# Designing a small helical binder for NusB

This site on NusB, a bacterial transcription antitermination protein, poses a mixed chemical problem. Aromatic and aliphatic side chains lie beside polar groups and clusters of acids, so a binder has to cover greasy surface without stranding groups that would otherwise interact with water.

The target sequence: MAKFVSEKIRKKSGARLAAVQAAYMAAFSGLSVDEVVEDFLKGEIGRYAIEEDGLSGEHLVELEEMDKPYFEKIVRGVHANKESLEKSLRLHLKDGSAYDHMNATMQALLLCAMYELAYTTDVDAKIIIQEYVDLAYAFFMKNEPKMINALLDQIAKDVRI

The starting binder, 72 residues long: GINFDGAKAQAEEILDEVESNSGDDAEQVYRLFKIMFGPIIEKLEKKGLTDEADQLKEIRKQAKEAAKQQQQ

Folding the sequences together gives this model.
Amino acid sequence: MAKFVSEKIRKKSGARLAAVQAAYMAAFSGLSVDEVVEDFLKGEIGRYAIEEDGLSGEHLVELEEMDKPYFEKIVRGVHANKESLEKSLRLHLKDGSAYDHMNATMQALLLCAMYELAYTTDVDAKIIIQEYVDLAYAFFMKNEPKMINALLDQIAKDVRI
Amino acid sequence: GINFDGAKAQAEEILDEVESNSGDDAEQVYRLFKIMFGPIIEKLEKKGLTDEADQLKEIRKQAKEAAKQQQQ
């Protein structure tokens, strides 16, 4: 339950969501990673989610504060290591080209998760996997979260040993 | 700056994808649009590019309506 989760855990979960959004935005918006990161850190973007309220349409809901250093580490780490992260992702798939055919949200999620598994060794791999599977349940309606869980389990076995 | 023409083209492609799918597939495409385009719409509003932000919001609204129709 959210009220039994420490503030530090919630802020890192928020940082992971923001990192996936930032990686996605940087991939197609024409904005540099520096500009995207600066905008998120200033709280100028990524502060709101859209919620539907039945007949009257949509409204904005303000998100909790995120762990800003954790967010920046993920986004910049993904940017700096994107090619090697993608290479590793392709190697863990039966058909490496499957990565290139995934939707951009899936790619951004997997890049952030792969970065944390490979570089954030002071965080238990099971914690990282669960956090990104939780995000996948927020993003996807079908079998994607289960497939992500299996893939990240395999990756963790290779990169955490 | 923002590549608004690119962002709009991406949004229109997503709307076409919603319209080309049905059931859970259409809803999934719309849900991803809603989550992932939030920050770029916020950025446009922050820069005072209100007409541009409204154009993306209108495409999102069209995608929402298309996803609802595909449920039938």

Each variant is made from the best design so far and compared with it. All structures and outcomes here come from comparing computed models of the complex, and none is measured.

1. What happens with Y30K, in the binder's second helix, where the tyrosine hydrogen-bonds to the target's E52 and E58? Prediction: The variant is expected to bind worse, and it cannot be placed reliably on the target. Lysine looks like a natural partner for two acids, but charge may be no substitute for a hydroxyl held in position by a rigid ring.

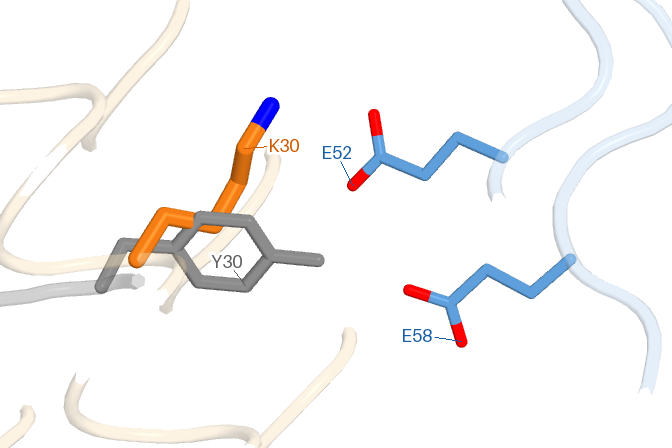
Y30K laid onto the earlier design's pose, with the old side chain gray, the new one orange and target residues E52 and E58 blue. Each close-up shows one of several predicted models, with close polar atoms joined by dashes; only those that persist from model to model count as bonds in the text.

2. How does the charge reversal K46E fare, given that this second-helix lysine lies against the target's E44 and forms a salt bridge with it? Prediction: Modelled affinity falls. The glutamate sits near the target's D39 and E44, and repulsion probably outweighs the contacts gained elsewhere, including a salt bridge from binder K47 to target E35.

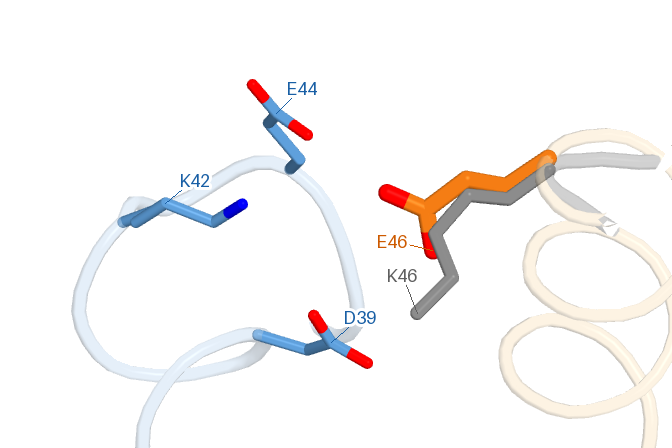
K46E near target D39, K42 and E44, with the old binder laid onto the new pose.

3. What do P39R, E42R and K46S do together? In the second helix, the proline touches the target's Q21, F40 and I45, the glutamate meets target I45 and hydrogen-bonds to the G46 backbone, and the lysine pairs with target E44. Prediction: The combination is predicted to be damaging. No dependable binding arrangement emerges, and the loss cannot be assigned to any one edit.

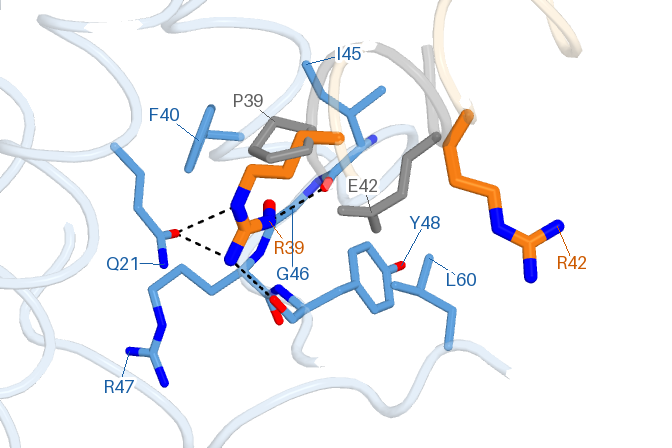
P39R and E42R, with target residues including Q21, F40, I45 and G46.

4. What about P39W alone, which puts tryptophan where proline meets the target's Q21, F40 and I45? Prediction: This is a large predicted loss, and the binder's placement is uncertain. With no trustworthy contacts to inspect, one can only infer that a compact proline fits a space that a bulky side chain does not.

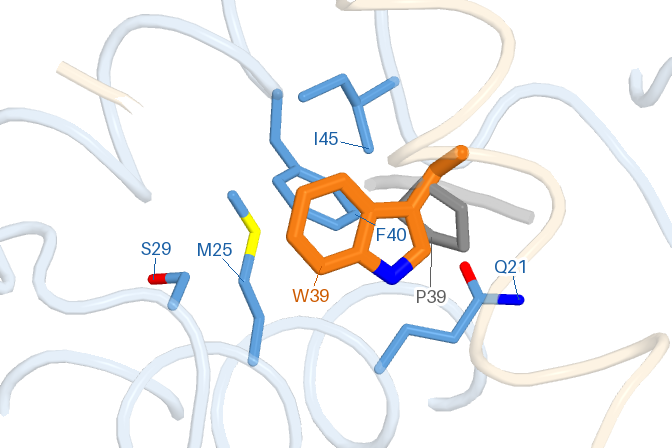
P39W among target Q21, M25, S29, F40 and I45.

5. In the third helix, binder R60 rests on the target's I50 and forms a salt bridge with its E58. What follows from R60G? Prediction: The variant is predicted to bind worse, with no clear position on the target. Glycine offers neither packing surface nor charge, and its flexibility may also loosen the helix.

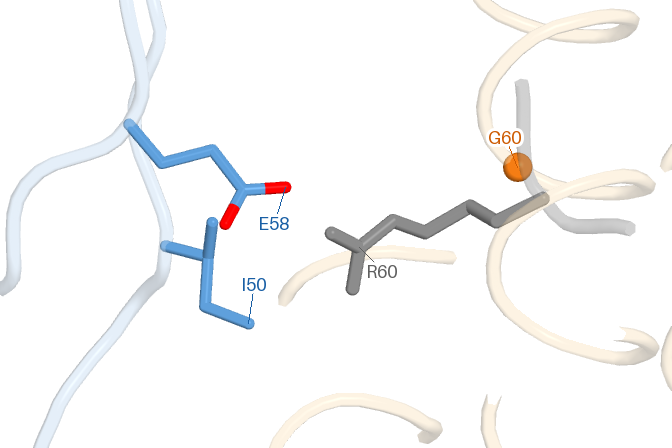
R60G beside target I50 and E58.

6. Farther along that helix, binder K68 makes no lasting contact with the target. What does K68Y change? Prediction: Computed affinity rises, and the edit is carried forward. The tyrosine only grazes the target's E52 and L55, while binder R31 gains a contact with target F139. The ring may cover a little nonpolar surface at the rim, though such light contact is a thin explanation.

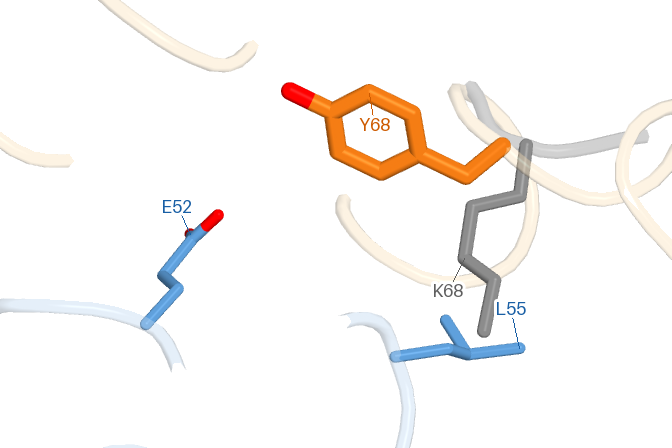
K68Y beside target E52 and L55.

7. Binder G38, in the second helix, also lacks a steady partner. How does G38H fare? Prediction: The variant is predicted to bind better and becomes the best design so far. Histidine settles against the target's I50, although binder E42 loses a hydrogen bond to the backbone of target R47. The ring plausibly fills unused space, and replacing glycine may steady the helix.

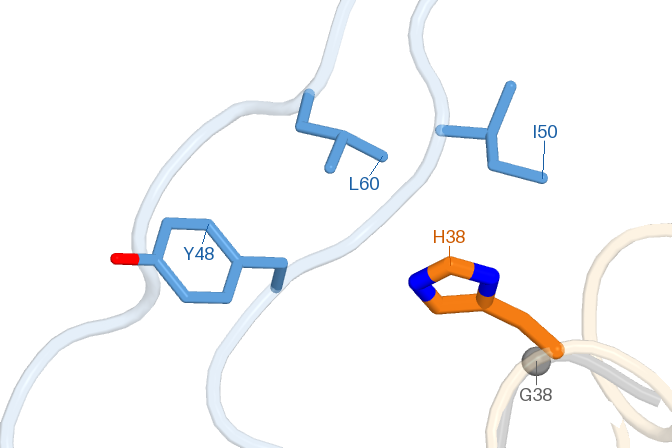
G38H with target Y48, I50 and L60.

8. What comes of A7L, in the first helix, where alanine touches the target's F28? Prediction: The edit is predicted to be advantageous and is kept. Leucine reaches both F28 and S29 of the target, probably covering this patch more fully. Other contacts shift too: binder Q10 gains contact with target F28 as binder F37 loses it, so the benefit may not be purely local.

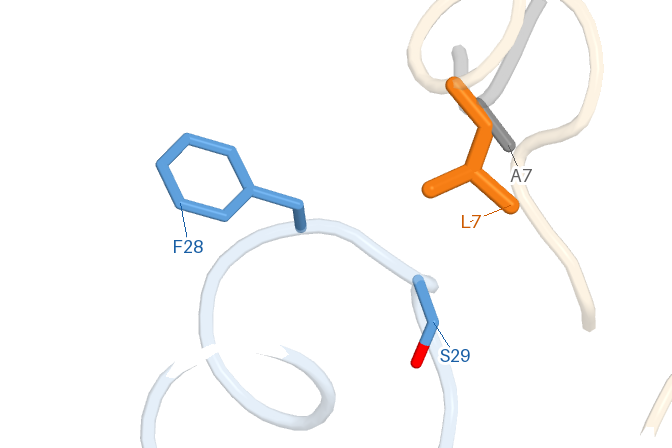
A7L beside target F28 and S29.

9. Binder I35, in the second helix, leans on the target's F139, and its backbone hydrogen-bonds to target Q21. What is the effect of I35F? Prediction: Expected affinity falls. Phenylalanine keeps both interactions and also reaches the target's L17, so the contacts do not explain the loss. Touching more residues need not mean fitting better.

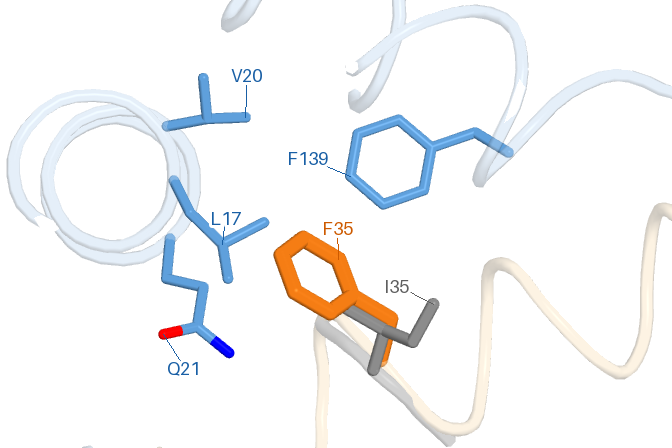
I35F among target L17, V20, Q21 and F139.

10. How does I40W fare in the same helix, where isoleucine sits against the target's Y24 and M25? Prediction: The variant is predicted to bind far worse. Tryptophan keeps target M25 and reaches S29 and L31, but leaves Y24. Binder L7, P39 and K43 lose their respective contacts with target F28, F40 and M25, suggesting that the large ring disrupts the packing around it.

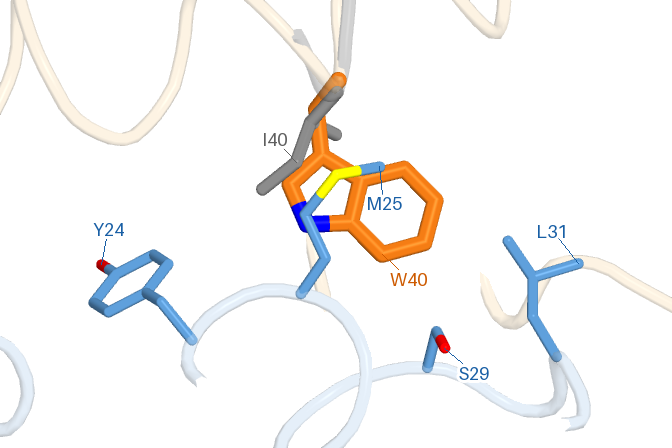
I40W among target Y24, M25, S29 and L31.

11. What happens when Y30G, K46V and R60V come together? The tyrosine hydrogen-bonds to the target's E52, the lysine pairs with its D39 and E44, and the arginine meets its I50 and E58. Prediction: Computed affinity falls sharply. None of the new residues holds a steady target contact, although binder K64 picks up a salt bridge to target E58. Removing several partners of the target's acids is the likely cause, but each edit's share is unknown.

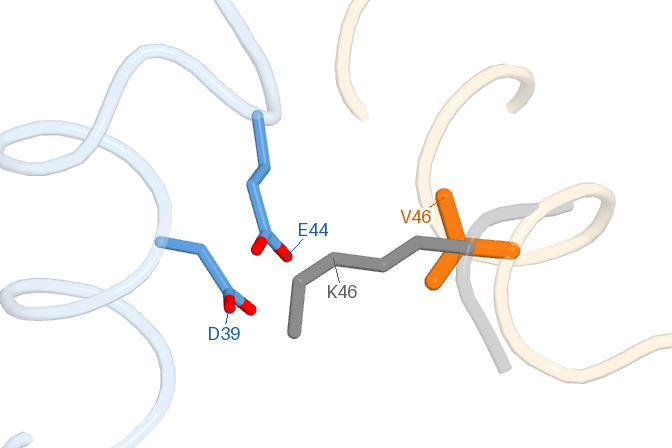
K46V beside target D39 and E44.

12. Early in the second helix, binder Q28 touches the target's F140 and M141 and hydrogen-bonds to the latter's backbone. What does Q28F do? Prediction: The edit is predicted to be tolerated, with about the same affinity, and is not kept. The ring contacts only target F140, and binder H38 loses a hydrogen bond to the backbone of target Y48. Aromatic packing may roughly repay what is lost.

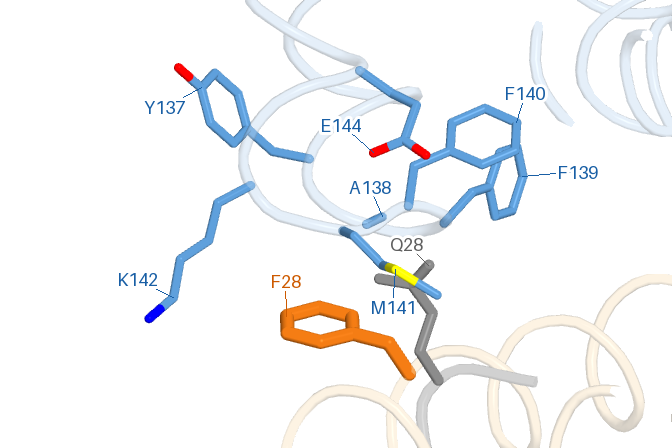
Q28F with target residues including F139, F140 and M141.

13. And what about Q28Y, replacing the same glutamine beside the target's F140 and M141? Prediction: Modelled affinity is essentially unchanged, so glutamine stays. Tyrosine lies against target F139, F140 and M141, but the glutamine's hydrogen bond is gone, as is the one from binder H38. This position seems able to trade polar contact for packing at little net cost.

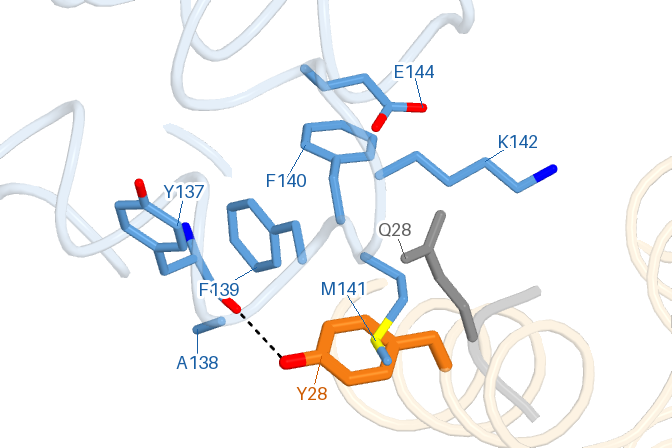
Q28Y with target residues including F139, F140 and M141.

14. Binder K64, in the third helix, touches the target's E52 and L55, forms a salt bridge with that glutamate and hydrogen-bonds to the backbone of target L55 and G57. What follows from K64I? Prediction: The result is a predicted loss. Isoleucine retains only the packing against target E52, and some second-helix contacts disappear. This acidic turn probably favors lysine's long reach and charged, hydrogen-bonding tip.

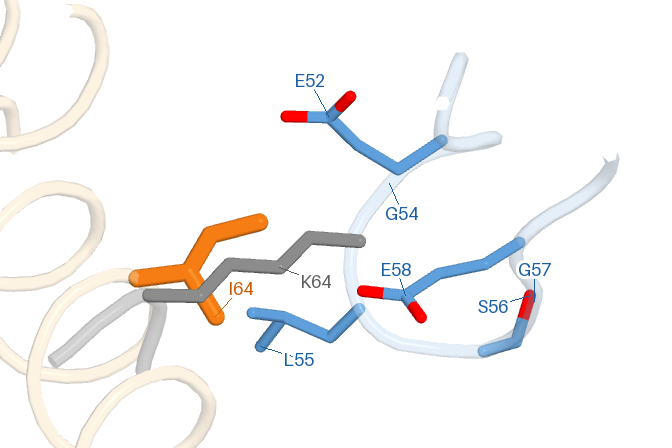
K64I with target residues including E52, L55 and G57.

15. What do the second-helix edits D24Q, L32E and M36I do together? The aspartate touches the target's M141, the leucine its F139 and F140, and the methionine its V20, Q21, Y24 and T105. Prediction: Together they give a predicted gain, and all three are carried forward. Binder Q24 has no steady partner, while binder I36 nestles against target Y24, T105 and F139. Binder E32 hydrogen-bonds to target N103 and T105 and still touches F139, and binder Q28 shifts its hydrogen bonding to the backbone of target Y137 and A138. The new polar contacts may help, but no edit is tested alone.

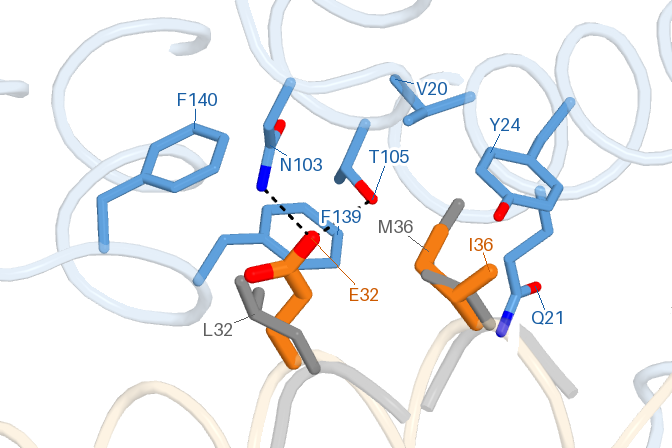
M36I and L32E with target residues including Y24, N103, T105 and F139.

16. How does E32F fare, placing a ring where the glutamate hydrogen-bonds to the target's N103 and T105 and touches its F139? Prediction: The edit is predicted to be severely damaging. Phenylalanine still contacts target T105 and F139 but cannot make those hydrogen bonds. They probably matter here, although the ring's bulk may add to the loss.

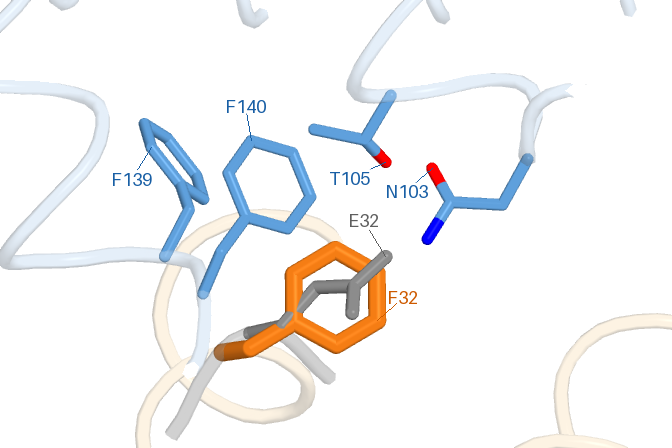
E32F among target N103, T105, F139 and F140.

17. What is the effect of K46L, given the lysine's salt bridges to the target's D39 and E44? Prediction: Computed affinity holds about level, and lysine is retained. Leucine rests against target E44 with no salt bridge. Those bridges may therefore add little, as is common near solvent, and the predicted loss with K46E more likely reflects repulsion.

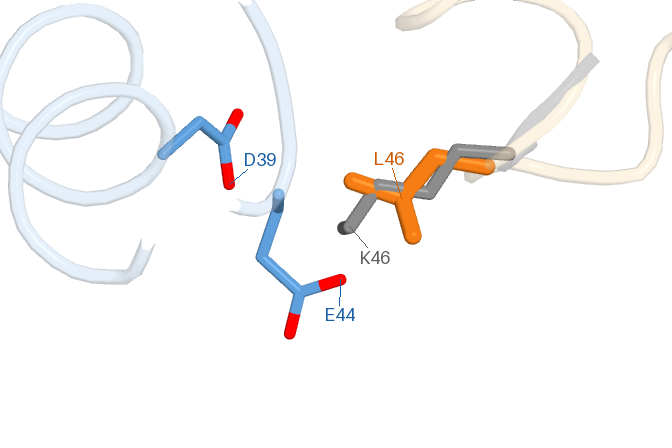
K46L beside target D39 and E44.

The best design overall carries A7L, D24Q, L32E, M36I, G38H and K68Y. It is predicted to bind far better than the starting binder, and its interface is modelled with confidence.

Its sequence: GINFDGLKAQAEEILDEVESNSGQDAEQVYREFKIIFHPIIEKLEKKGLTDEADQLKEIRKQAKEAAYQQQQ

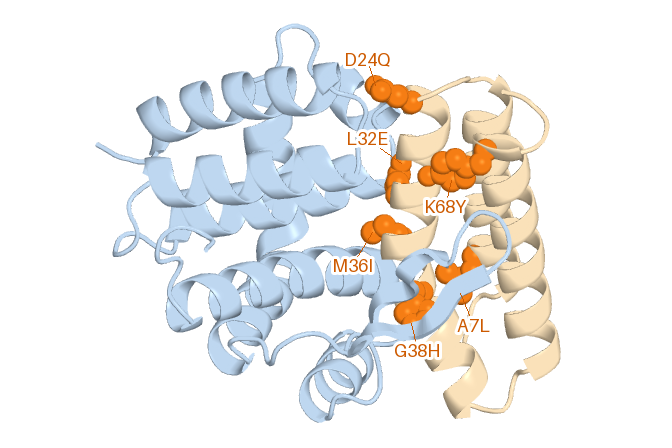
The whole final complex, with the target pale blue, the binder pale orange and the side chains that differ from the start as orange spheres.

## What this target wants from a binder

The predictions favor a closely fitted nonpolar core on the binder's second helix, where I35, I36, F37, P39 and I40 cover the target's Q21, Y24, M25, F40 and F139. They prefer isoleucine to a larger ring at binder positions 35 and 40, and proline to tryptophan at 39. Extra size is favored around that core, where the old residue made little or no contact: leucine at 7, histidine at 38 and tyrosine at 68.

The models also favor well-placed polar partners. Glutamate at binder position 32 serves the target's N103 and T105, while binder Y30, R60 and K64 offer a hydroxyl and long, positively charged side chains to the target's E52 and E58. Binder position 28 accepts glutamine or either aromatic tried, and position 46 accepts lysine or leucine.

The predictions argue against crowding the core, putting phenylalanine at binder position 32, stripping away the partners of the target's E52 and E58, and setting an acid beside its D39 and E44.